# An Antibody Fv Against a Solanum NB-ARC Domain, Substitution by Substitution

The target is an NB-ARC domain-containing protein from Solanum, and the binder is an antibody Fv with one heavy and one light chain, each numbered sequentially from its first residue.

Target sequence: MGGLGKTTLARKLYISPNIASSFPTHAWICVSQEYNKMDLLKTIIKSIQGCTKETLDLLERMAERDLEIYHHDLLKERKYLVVVDDVWHREAWESLKRAFPDSKNGSRVIITT

Starting design: VH: EVQLVESGGGLVQPGGSLRLSCAASGFTINDRSMHWVRQAPGKGLEWVGWIFPSDGDTDYADSVKGRFTISADTSKNTAYLQMNSLRAEDTAVYYCARSFYGKAYWGQGTLVTVSS VL: DIQMTQSPSSLSASVGDRVTITCRASQDLEPYAAWYQQKPGKAPKLLIYSADNLVSGVPSRFSGSGSGTDFTLTISSLQPEDFATYYCQQDYDSTWTFGQGTKVEIK

Predicted complex (target, then binder):
């Protein structure tokens, strides 16, 4: 039961017309209890730009540092909203946040627990 | 093959206007920003501004705000730089450029000369 | 607004010399700085991205280092084709700020 009300409220805000128009680039990612930074970053990238076979093959070969650079580069030129839902581990966010640019353009990362 | 081609440069008097084009081929401009960068004769690179064509978001260097406007026509795969109220210090080669993840593409530039 | 201060503004060197060019940012860029080479009459060419990643096809004598505010481009053994002007660029956000450039001339 814990977290269902938070997730429902966050989802409701995410799909609202005001949020959609304010953040043309947006993604909703649910983190399972088996957090994997690289899988999460790949999922965000796929949600934002779609997945060609070429893109999927490239992402699967990347080391963690390269994936962070790719993800940062993808987002730095965008006003984005990324919701990372159901985060159980504080260290997951600390390692993840380095891949998100601080563009100072109103972009947001929303973390739920 | 990715290619960017600038056009529309020329001689213009101070206070005049000029529109530059950047035609892209080998990629669709919608999915990444397009930048304008200029270089005055004998000087360094100066960023002018950018556009993200899919939503029309733009930003500009302070030196050109209010005088220059960047736009895009995604059906023509082309970005534009409208330059108004031109000044002598706007004399430069104008490049369009984009980069993503270790790949950078630049046109060969088009010269704009602002002189009486 | 991110400022990039590059030094030296010019240098003279001989073929075979080791050349070092530095760039200082006005804020922490993490590793997100780039280096460009430009020859007269040509568009800039990307050499290094994210401080130390060599672009495919760029000779291995080029290398980059640094993080935070201090970045370095090194040419380990200067070749005749390396006489050019070099620019650092902040690649941290969508605004492209360039250093003033370093002209590398033949001694």
């Amino acid at each position: 039961m814990g977290g269902l009300g938070k997730t429902t409220l966050a989802r409701k805000l995410y799909i609202s017309p005001n949020i959609a128009s304010s953040f043309p680039t947006h993604a909703w990612i649910c983190v399972s209890q088996e957090y994997n930074k690289m899988d999460l970053l790949k999922t965000i990238i796929k949600s934002i730009q779609g997945c060609t076979k070429e893109t999927l093959d490239l992402l699967e070969r990347m080391a963690e540092r390269d994936l962070e650079i790719y993800h940062h580069d993808l987002l730095k030129e965008r006003k984005y909203l990324v919701v990372v839902d159901d985060v159980w581990h504080r260290e997951a966010w600390e390692s993840l946040k380095r891949a998100f640019p601080d563009s100072k353009n109103g972009s947001r990362v929303i973390i739920t627990t | 093959e990715v290619q960017l081609v600038e056009s529309g440069g020329g001689l213009v008097q101070p206070g005049g206007s000029l529109r530059l084009s950047c035609a892209a081929s080998g990629f669709t401009i919608n999915d990444r920003s397009m930048h304008w960068v200029r270089q005055a004769p004998g000087k360094g690179l100066e960023w002018v501004g950018w556009i993200f064509p899919s939503d029309g978001d733009t930003d500009y260097a302070d030196s050109v705000k209010g005088r220059f406007t960047i736009s895009a026509d995604t059906s023509k795969n082309t970005a534009y730089l409208q330059m108004n109220s031109l000044r002598a210090e706007d004399t430069a080669v104008y490049y369009c450029a984009r980069s993503f993840y270790g790949k950078a593409y630049w046109g060969q530039g088009t010269l704009v000369t602002v002189s009486s | 607004d991110i400022q990039m201060t590059q030094s030296p503004s010019s240098l003279s060197a001989s073929v075979g010399d080791r050349v070092t060019i530095t760039c200082r940012a006005s804020q922490d860029l993490e590793p997100y700085a780039a280096w460009y080479q430009q020859k007269p009459g040509k568009a800039p060419k990307l050499l290094i991205y994210s401080a130390d990643n060599l672009v495919s096809g760029v000779p291995s004598r080029f290398s980059g280092s640094g993080s935070g505010t201090d970045f370095t481009l090194t040419i380990s053994s200067l070749q005749p084709e390396d006489f050019a002007t070099y620019y650092c660029q902040q690649d941290y956000d969508s605004t492209w700020t360039f250093g003033q450039g370093t002209k590398v001339e033949i001694k």

Every structure here, and every verdict that a change helped, hurt or left binding alone, came from computation and not from a laboratory measurement.

## Heavy Phe100 and the light-chain loops

The first candidate combined heavy Phe100Val in CDR-H3 + light Ser50Met in CDR-L2 + light Tyr92Asn in CDR-L3. Predicted affinity fell sharply, so the starting design remained the current lead. In that design, heavy Phe100 packed against target Tyr70, Asp73 and Leu74, light Ser50 against Ile69, and light Tyr92 against Asp102. The model could not place the new side chains with confidence. Valine offers less surface than phenylalanine, which may have weakened the first of these contacts, but the three changes cannot be separated.

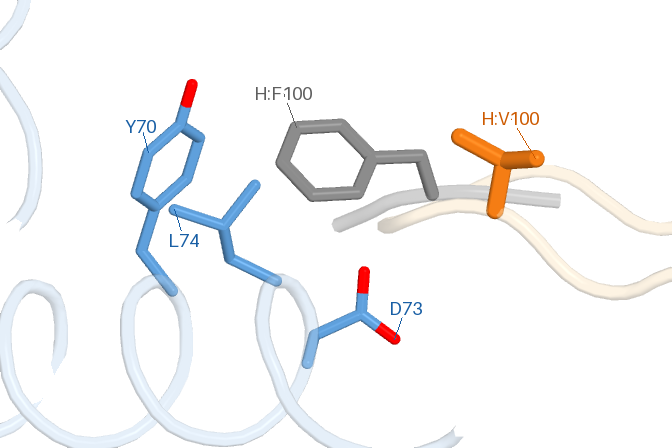
Heavy Phe100Val beside target Tyr70, Asp73 and Leu74, with the old side chain in gray, the new one in orange and the target in blue. Here and below, any dashes link polar atoms that lie close in one sampled model; the text goes by what most predictions agree on, which may be fewer bonds.

Next came a single substitution in CDR-L3, light Asp91Leu. Predicted affinity was lower, and the lead did not change. Asp91 had formed a salt bridge with target Lys76 and a backbone hydrogen bond to the same residue, although it also sat near the like-charged Asp73. The variant's own contacts were uncertain. Leucine has no charge to offer Lys76, and this is the likeliest reason for the drop.

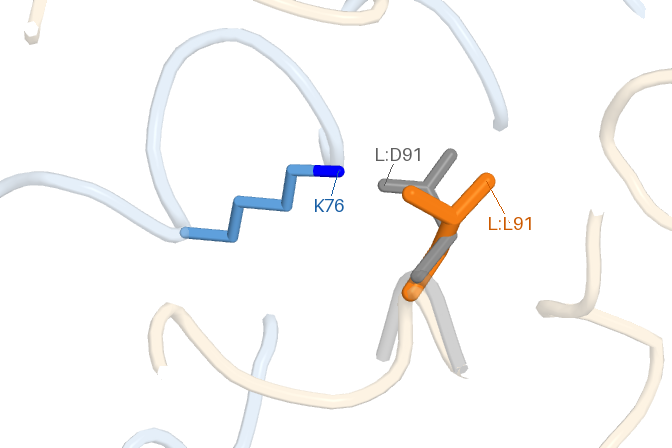
Light Asp91Leu near target Lys76, with the variant laid onto the earlier design's pose.

Light Tyr32Glu in CDR-L1 + light Asp93Glu in CDR-L3 followed. The result was a large fall in predicted affinity, and neither change was kept. Tyr32 had packed on target Ile69 and His72, while Asp93 made only slight contact with Lys76. No reliable placement emerged for either glutamate. Position 93 kept its negative charge, so the loss of an aromatic ring against Ile69 seems the more probable cause, though the pair was not tested apart.

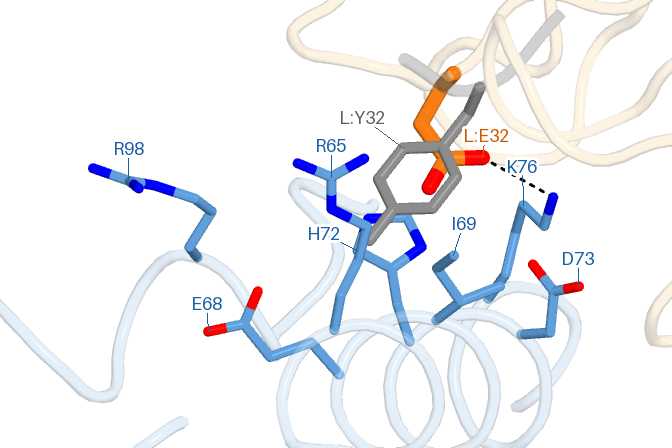
Light Tyr32Glu among target residues including Ile69, His72 and Arg98.

Another candidate carried heavy Phe100Ile + light Tyr32Val. Again predicted affinity dropped a long way, leaving the lead as it was. Both original rings had packed on the target: Phe100 on Tyr70, Asp73 and Leu74, and Tyr32 on Ile69 and His72. Isoleucine and valine are greasy but not aromatic, so greasiness alone may not be enough here. Their modelled positions were too uncertain to show more.

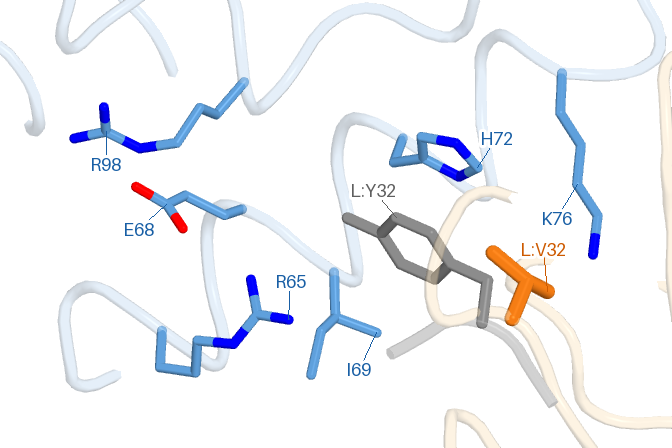
Light Tyr32Val near target Ile69 and His72, with the variant laid onto the earlier design's pose.

Three light-chain changes were then joined: Tyr32His + Ser50Asn + Asp91Glu. Predicted affinity was far lower, and the lead stood. The substitutions touched the packing of Tyr32 on Ile69 and His72, the packing of Ser50 on Ile69, and the Asp91 salt bridge with Lys76. Glutamate keeps the negative charge and histidine keeps a ring, so neither simple charge nor aromaticity explains the size of the fall. With no dependable pose, the cause stays open.

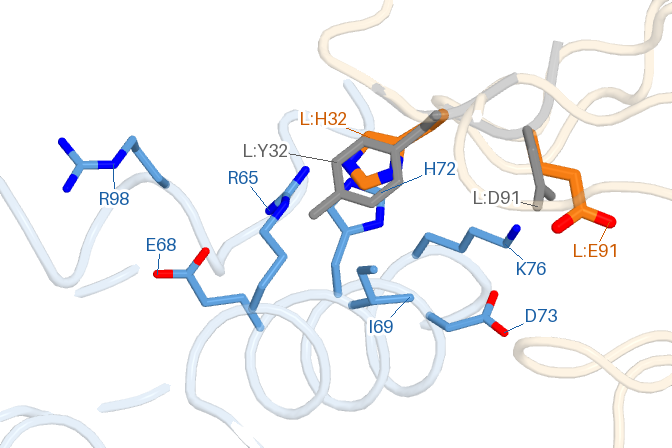
Light Tyr32His and Asp91Glu near target Ile69, His72 and Lys76, with the variant laid onto the earlier design's pose.

The next candidate held heavy His35Met in CDR-H1 + heavy Trp50Ile in CDR-H2 + light Tyr49Leu in the framework. Predicted affinity fell steeply, and none of the three was adopted. His35 had hydrogen-bonded to target Glu77, Trp50 had grazed the same residue, and Tyr49 had packed on Ile69. Methionine cannot replace a hydrogen bond to a charged glutamate, which may account for part of the loss. The new contacts could not be read confidently.

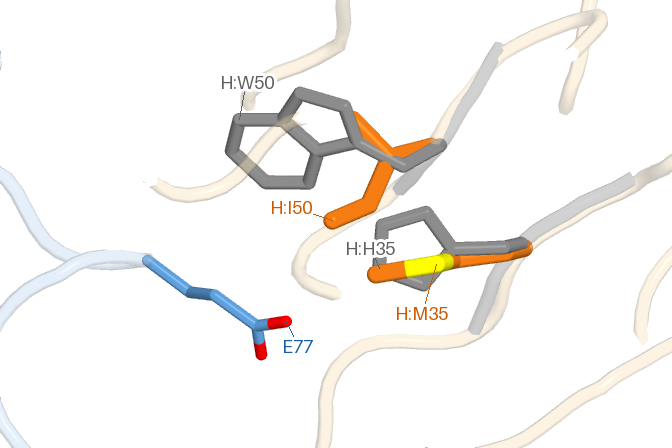
Heavy His35Met and Trp50Ile near target Glu77, with the variant laid onto the earlier design's pose.

## Light residue 53 in CDR-L2

Light Asn53Leu was tried alone. Predicted affinity rose, and the substitution was carried forward into a new current lead. Asn53 had only brushed target Asp66 and Ile69; Leu53 brushed these and Arg65. The larger modelled change lay on the other chain, where heavy Arg32 now formed a salt bridge with Asp73 and hydrogen-bonded to its backbone, while light Tyr49 lost its packing on Ile69. Leucine's greasy side chain may suit Ile69 better than asparagine's polar one, but such slight contacts do not fully explain the gain.

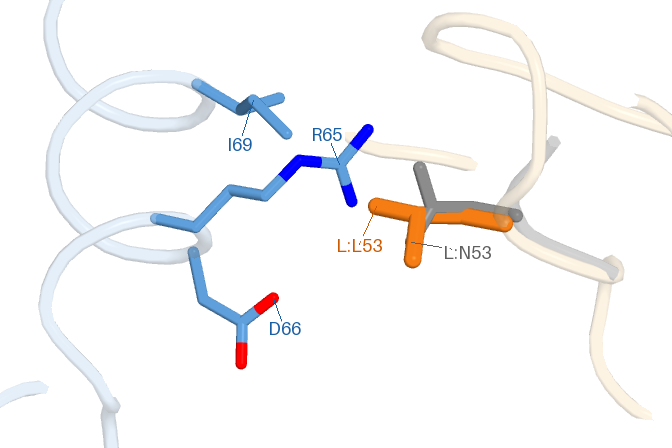
Light Asn53Leu beside target Arg65, Asp66 and Ile69.

## Heavy CDR-H1 and its surroundings

Built on that lead, the next candidate combined heavy Asp31Glu + light Tyr49Thr + light Ser94Asp. Predicted affinity was lower, and Leu53 remained the only change carried forward. Some new contacts looked useful: heavy Glu31 formed a salt bridge with target Arg78, and light Asp94 hydrogen-bonded to the backbones of Glu77 and Lys104. Position 49 had no steady contact before or after. Meanwhile, heavy Arg32 lost its salt bridge with Asp73, and heavy Ser33 lost its backbone hydrogen bond to Glu77. The lost pairing of opposite charges may have outweighed the gains.

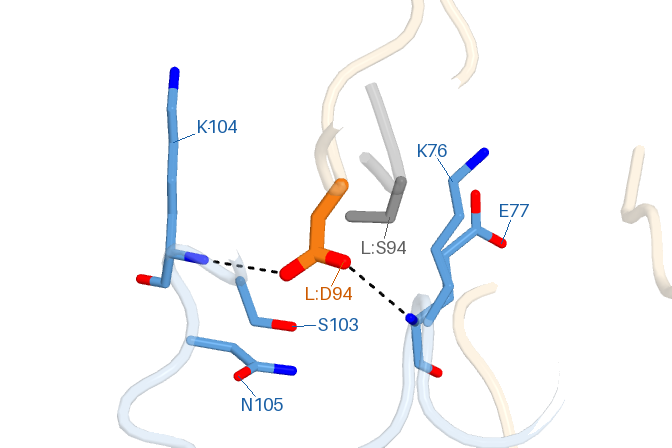
Light Ser94Asp near target Glu77, Ser103 and Lys104.

Heavy Ser33Arg + light Leu29Ile + light Pro31Tyr came next. Predicted affinity was essentially unchanged, so the lead was retained. Ser33 had hydrogen-bonded to and packed on target Glu77; Arg33 instead paired with Asp73, close to the like-charged Lys76. Light Tyr31 gained a hydrogen bond to Glu68 and packing on Arg98, whereas residue 29 touched nothing steadily in either form. Heavy Arg32 gave up Asp73 for a salt bridge with Glu54. Because the whole pose shifted, these exchanges cannot be weighed one by one.

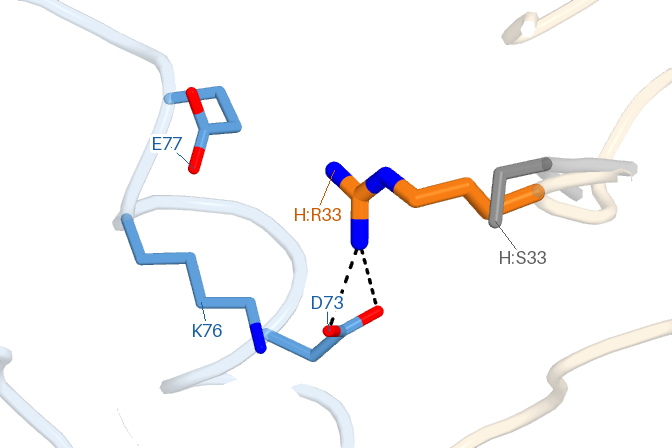
Heavy Ser33Arg near target Asp73, Lys76 and Glu77, with the old binder laid onto the new pose.

Heavy Phe100Arg + light Tyr32Gln + light Leu53Glu formed another combination. It brought a severe drop in predicted affinity, and the lead was left intact. Phe100 and Tyr32 still supplied the packing described earlier, and Leu53 lightly touched Arg65, Asp66 and Ile69. All three replacements are polar or charged, a plausible mismatch for places where the binder mostly packs. The model gave no trustworthy view of their contacts.

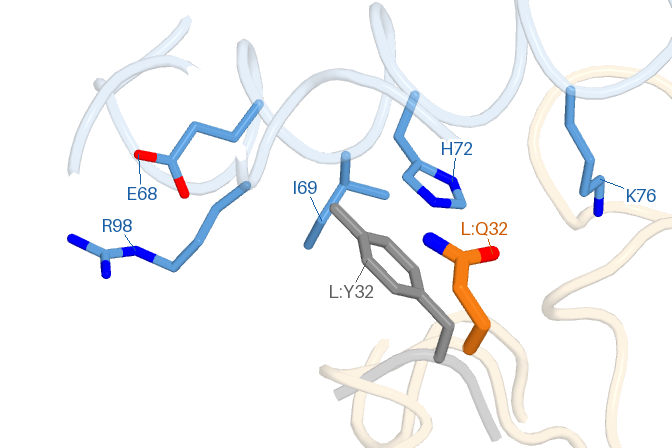
Light Tyr32Gln near target Ile69, His72 and Arg98, with the variant laid onto the earlier design's pose.

Heavy Ser33Met was then tested by itself. Predicted affinity fell by a wide margin, and Ser33 stayed. The serine had met target Glu77 through backbone and side-chain hydrogen bonds as well as packing. Methionine is bulkier and cannot make the side-chain hydrogen bond, so it probably fits poorly beside a charged residue, although its placement was unclear.

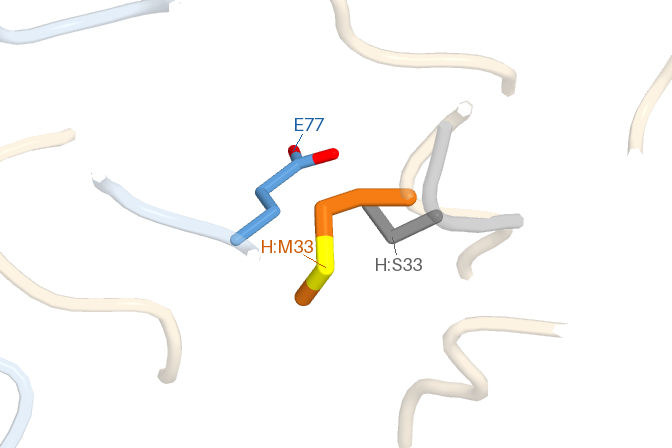
Heavy Ser33Met beside target Glu77, with the variant laid onto the earlier design's pose.

The same position changed again in heavy Ser33Asn + light Glu30Ser. This time predicted affinity was higher, and both substitutions joined Leu53 in the current lead. Asn33 kept the backbone hydrogen bond and the packing on target Glu77, but not the side-chain hydrogen bond. Light Glu30 had barely reached Arg98, and Ser30 made no steady contact. Nothing in these contacts accounts for the rise, nor can it be assigned to one change.

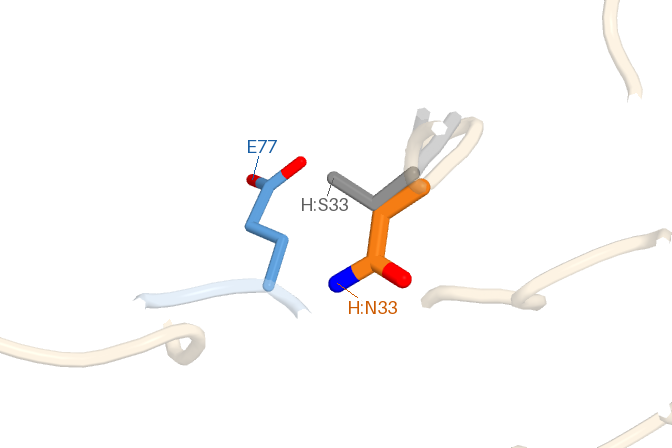
Heavy Ser33Asn beside target Glu77.

## Where CDR-L1 meets CDR-L3

Light Tyr32Ser + light Asp52Gln + light Tyr92Arg followed. Predicted affinity fell heavily, and the lead stayed put. Tyr32 had packed on target Ile69 and His72 and hydrogen-bonded to the backbone of Arg98; Asp52 had formed a salt bridge with Arg65; Tyr92 had packed on Asp102. Glutamine cannot preserve the charge pairing with Arg65, one likely contributor among the three. The new side chains had no clear modelled contacts.

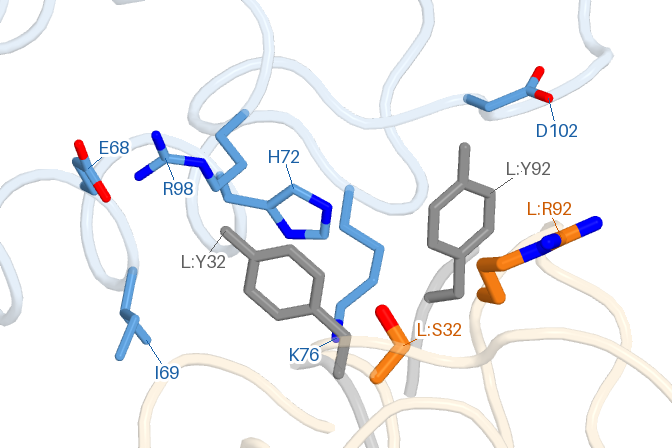
Light Tyr32Ser and Tyr92Arg near target Ile69, His72, Arg98 and Asp102.

The next candidate joined light Pro31Tyr + light Tyr92Asp + light Asp93Gln. Predicted affinity rose, and all three substitutions entered the lead. Pro31 had hardly met Arg65, whereas Tyr31 packed on target Arg65, Ile69 and Arg98 and hydrogen-bonded to Glu68. Asp92 hydrogen-bonded to His72 and to the backbone of Asp102, despite lying near that residue's like charge. Gln93 hydrogen-bonded to Asp102 and packed on it and Lys104. Together, the added polar contacts and aromatic surface plausibly helped, but their shares are unknown.

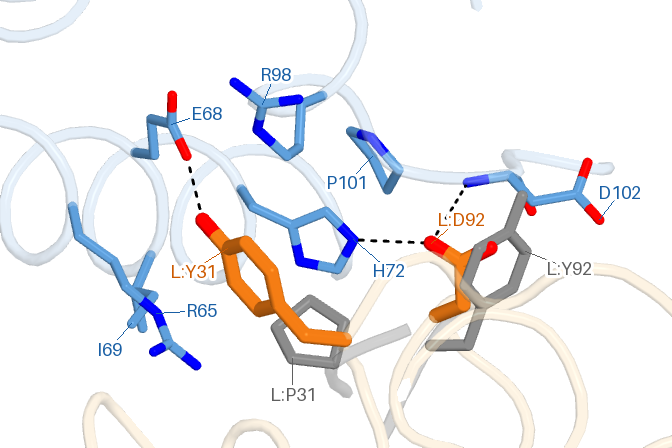
Light Pro31Tyr and Tyr92Asp near target Glu68, His72, Arg98 and Asp102.

Heavy Tyr101Phe + light Tyr31Gln + light Asp91Tyr was then set against this lead. Predicted affinity dropped sharply, and the lead was not altered. Phe101 kept its packing on target Met62, Ile69 and Tyr70 and its backbone hydrogen bond to Asp73. Gln31 hydrogen-bonded to Arg65 and Glu68 but lost the tyrosine's packing. Tyr91 kept the backbone hydrogen bond to Lys76 without the salt bridge, and heavy Arg32 lost contacts with Asp73. The missing charge at 91 is a reasonable suspect, since Asp91Leu alone had also lowered predicted affinity.

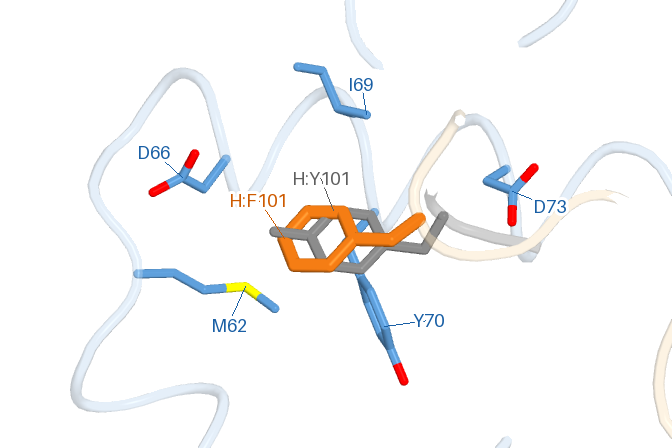
Heavy Tyr101Phe near target Met62, Ile69, Tyr70 and Asp73.

That left the lead with light Tyr31, Asp92 and Gln93 as the best design overall. It also carried heavy Asn33 and light Ser30 and Leu53, and its predicted affinity was much higher than the starting design's. Confidence in its modelled interface was moderate.

Final design: VH: EVQLVESGGGLVQPGGSLRLSCAASGFTINDRNMHWVRQAPGKGLEWVGWIFPSDGDTDYADSVKGRFTISADTSKNTAYLQMNSLRAEDTAVYYCARSFYGKAYWGQGTLVTVSS VL: DIQMTQSPSSLSASVGDRVTITCRASQDLSYYAAWYQQKPGKAPKLLIYSADLLVSGVPSRFSGSGSGTDFTLTISSLQPEDFATYYCQQDDQSTWTFGQGTKVEIK

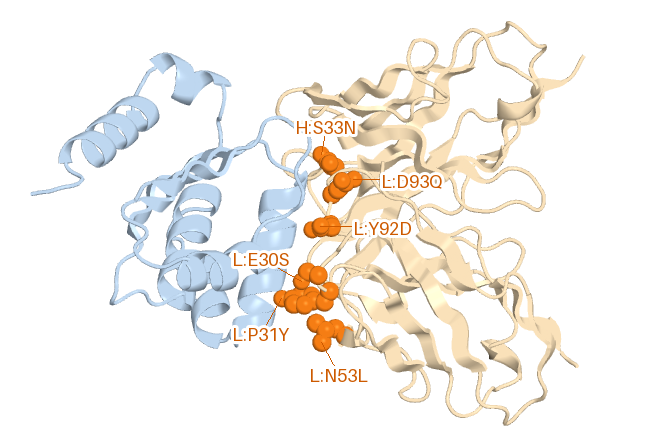
The whole final complex, with the target in pale blue, the binder in pale orange and the side chains that differ from the start as orange spheres.

## What this target wants from a binder

The predictions favor aromatic packing at the center of the site. Heavy Phe100 covers Tyr70, Asp73 and Leu74, and light Tyr32 covers Ile69 and His72. Every replacement tried at either position accompanied a large fall, though always alongside other changes. Heavy Tyr101 also packs here, but its one substitution was not isolated.

Around that center, charge matters. Light Asp91 should stay opposite Lys76: leucine alone lowered predicted affinity, and glutamate and tyrosine appeared only in combinations that fell. Light Asp52 opposite Arg65 also seems worth keeping, on thinner evidence. Heavy Arg32 pairs with Asp73 and Glu77 in the final model, but was never varied.

Beside Glu77, heavy position 33 favors a small or modest polar residue. Asparagine came with a gain, methionine alone with a large loss, and arginine with a shifted pose and no net change. Heavy His35 is best left as a hydrogen-bonding partner for Glu77, with the caution that methionine there was tested only in company.

At the edges, leucine at light 53 has the clearest support, having raised predicted affinity alone. Tyrosine at light 31, aspartate at 92 and glutamine at 93 are favored as a set. Charge alone is a poor guide at 92: arginine, nominally suited to Asp102, appeared in a losing combination, while aspartate appeared in a gaining one. The main things to avoid are trimming the central aromatics, removing the charge opposite Lys76 and placing a bulky greasy side chain beside Glu77.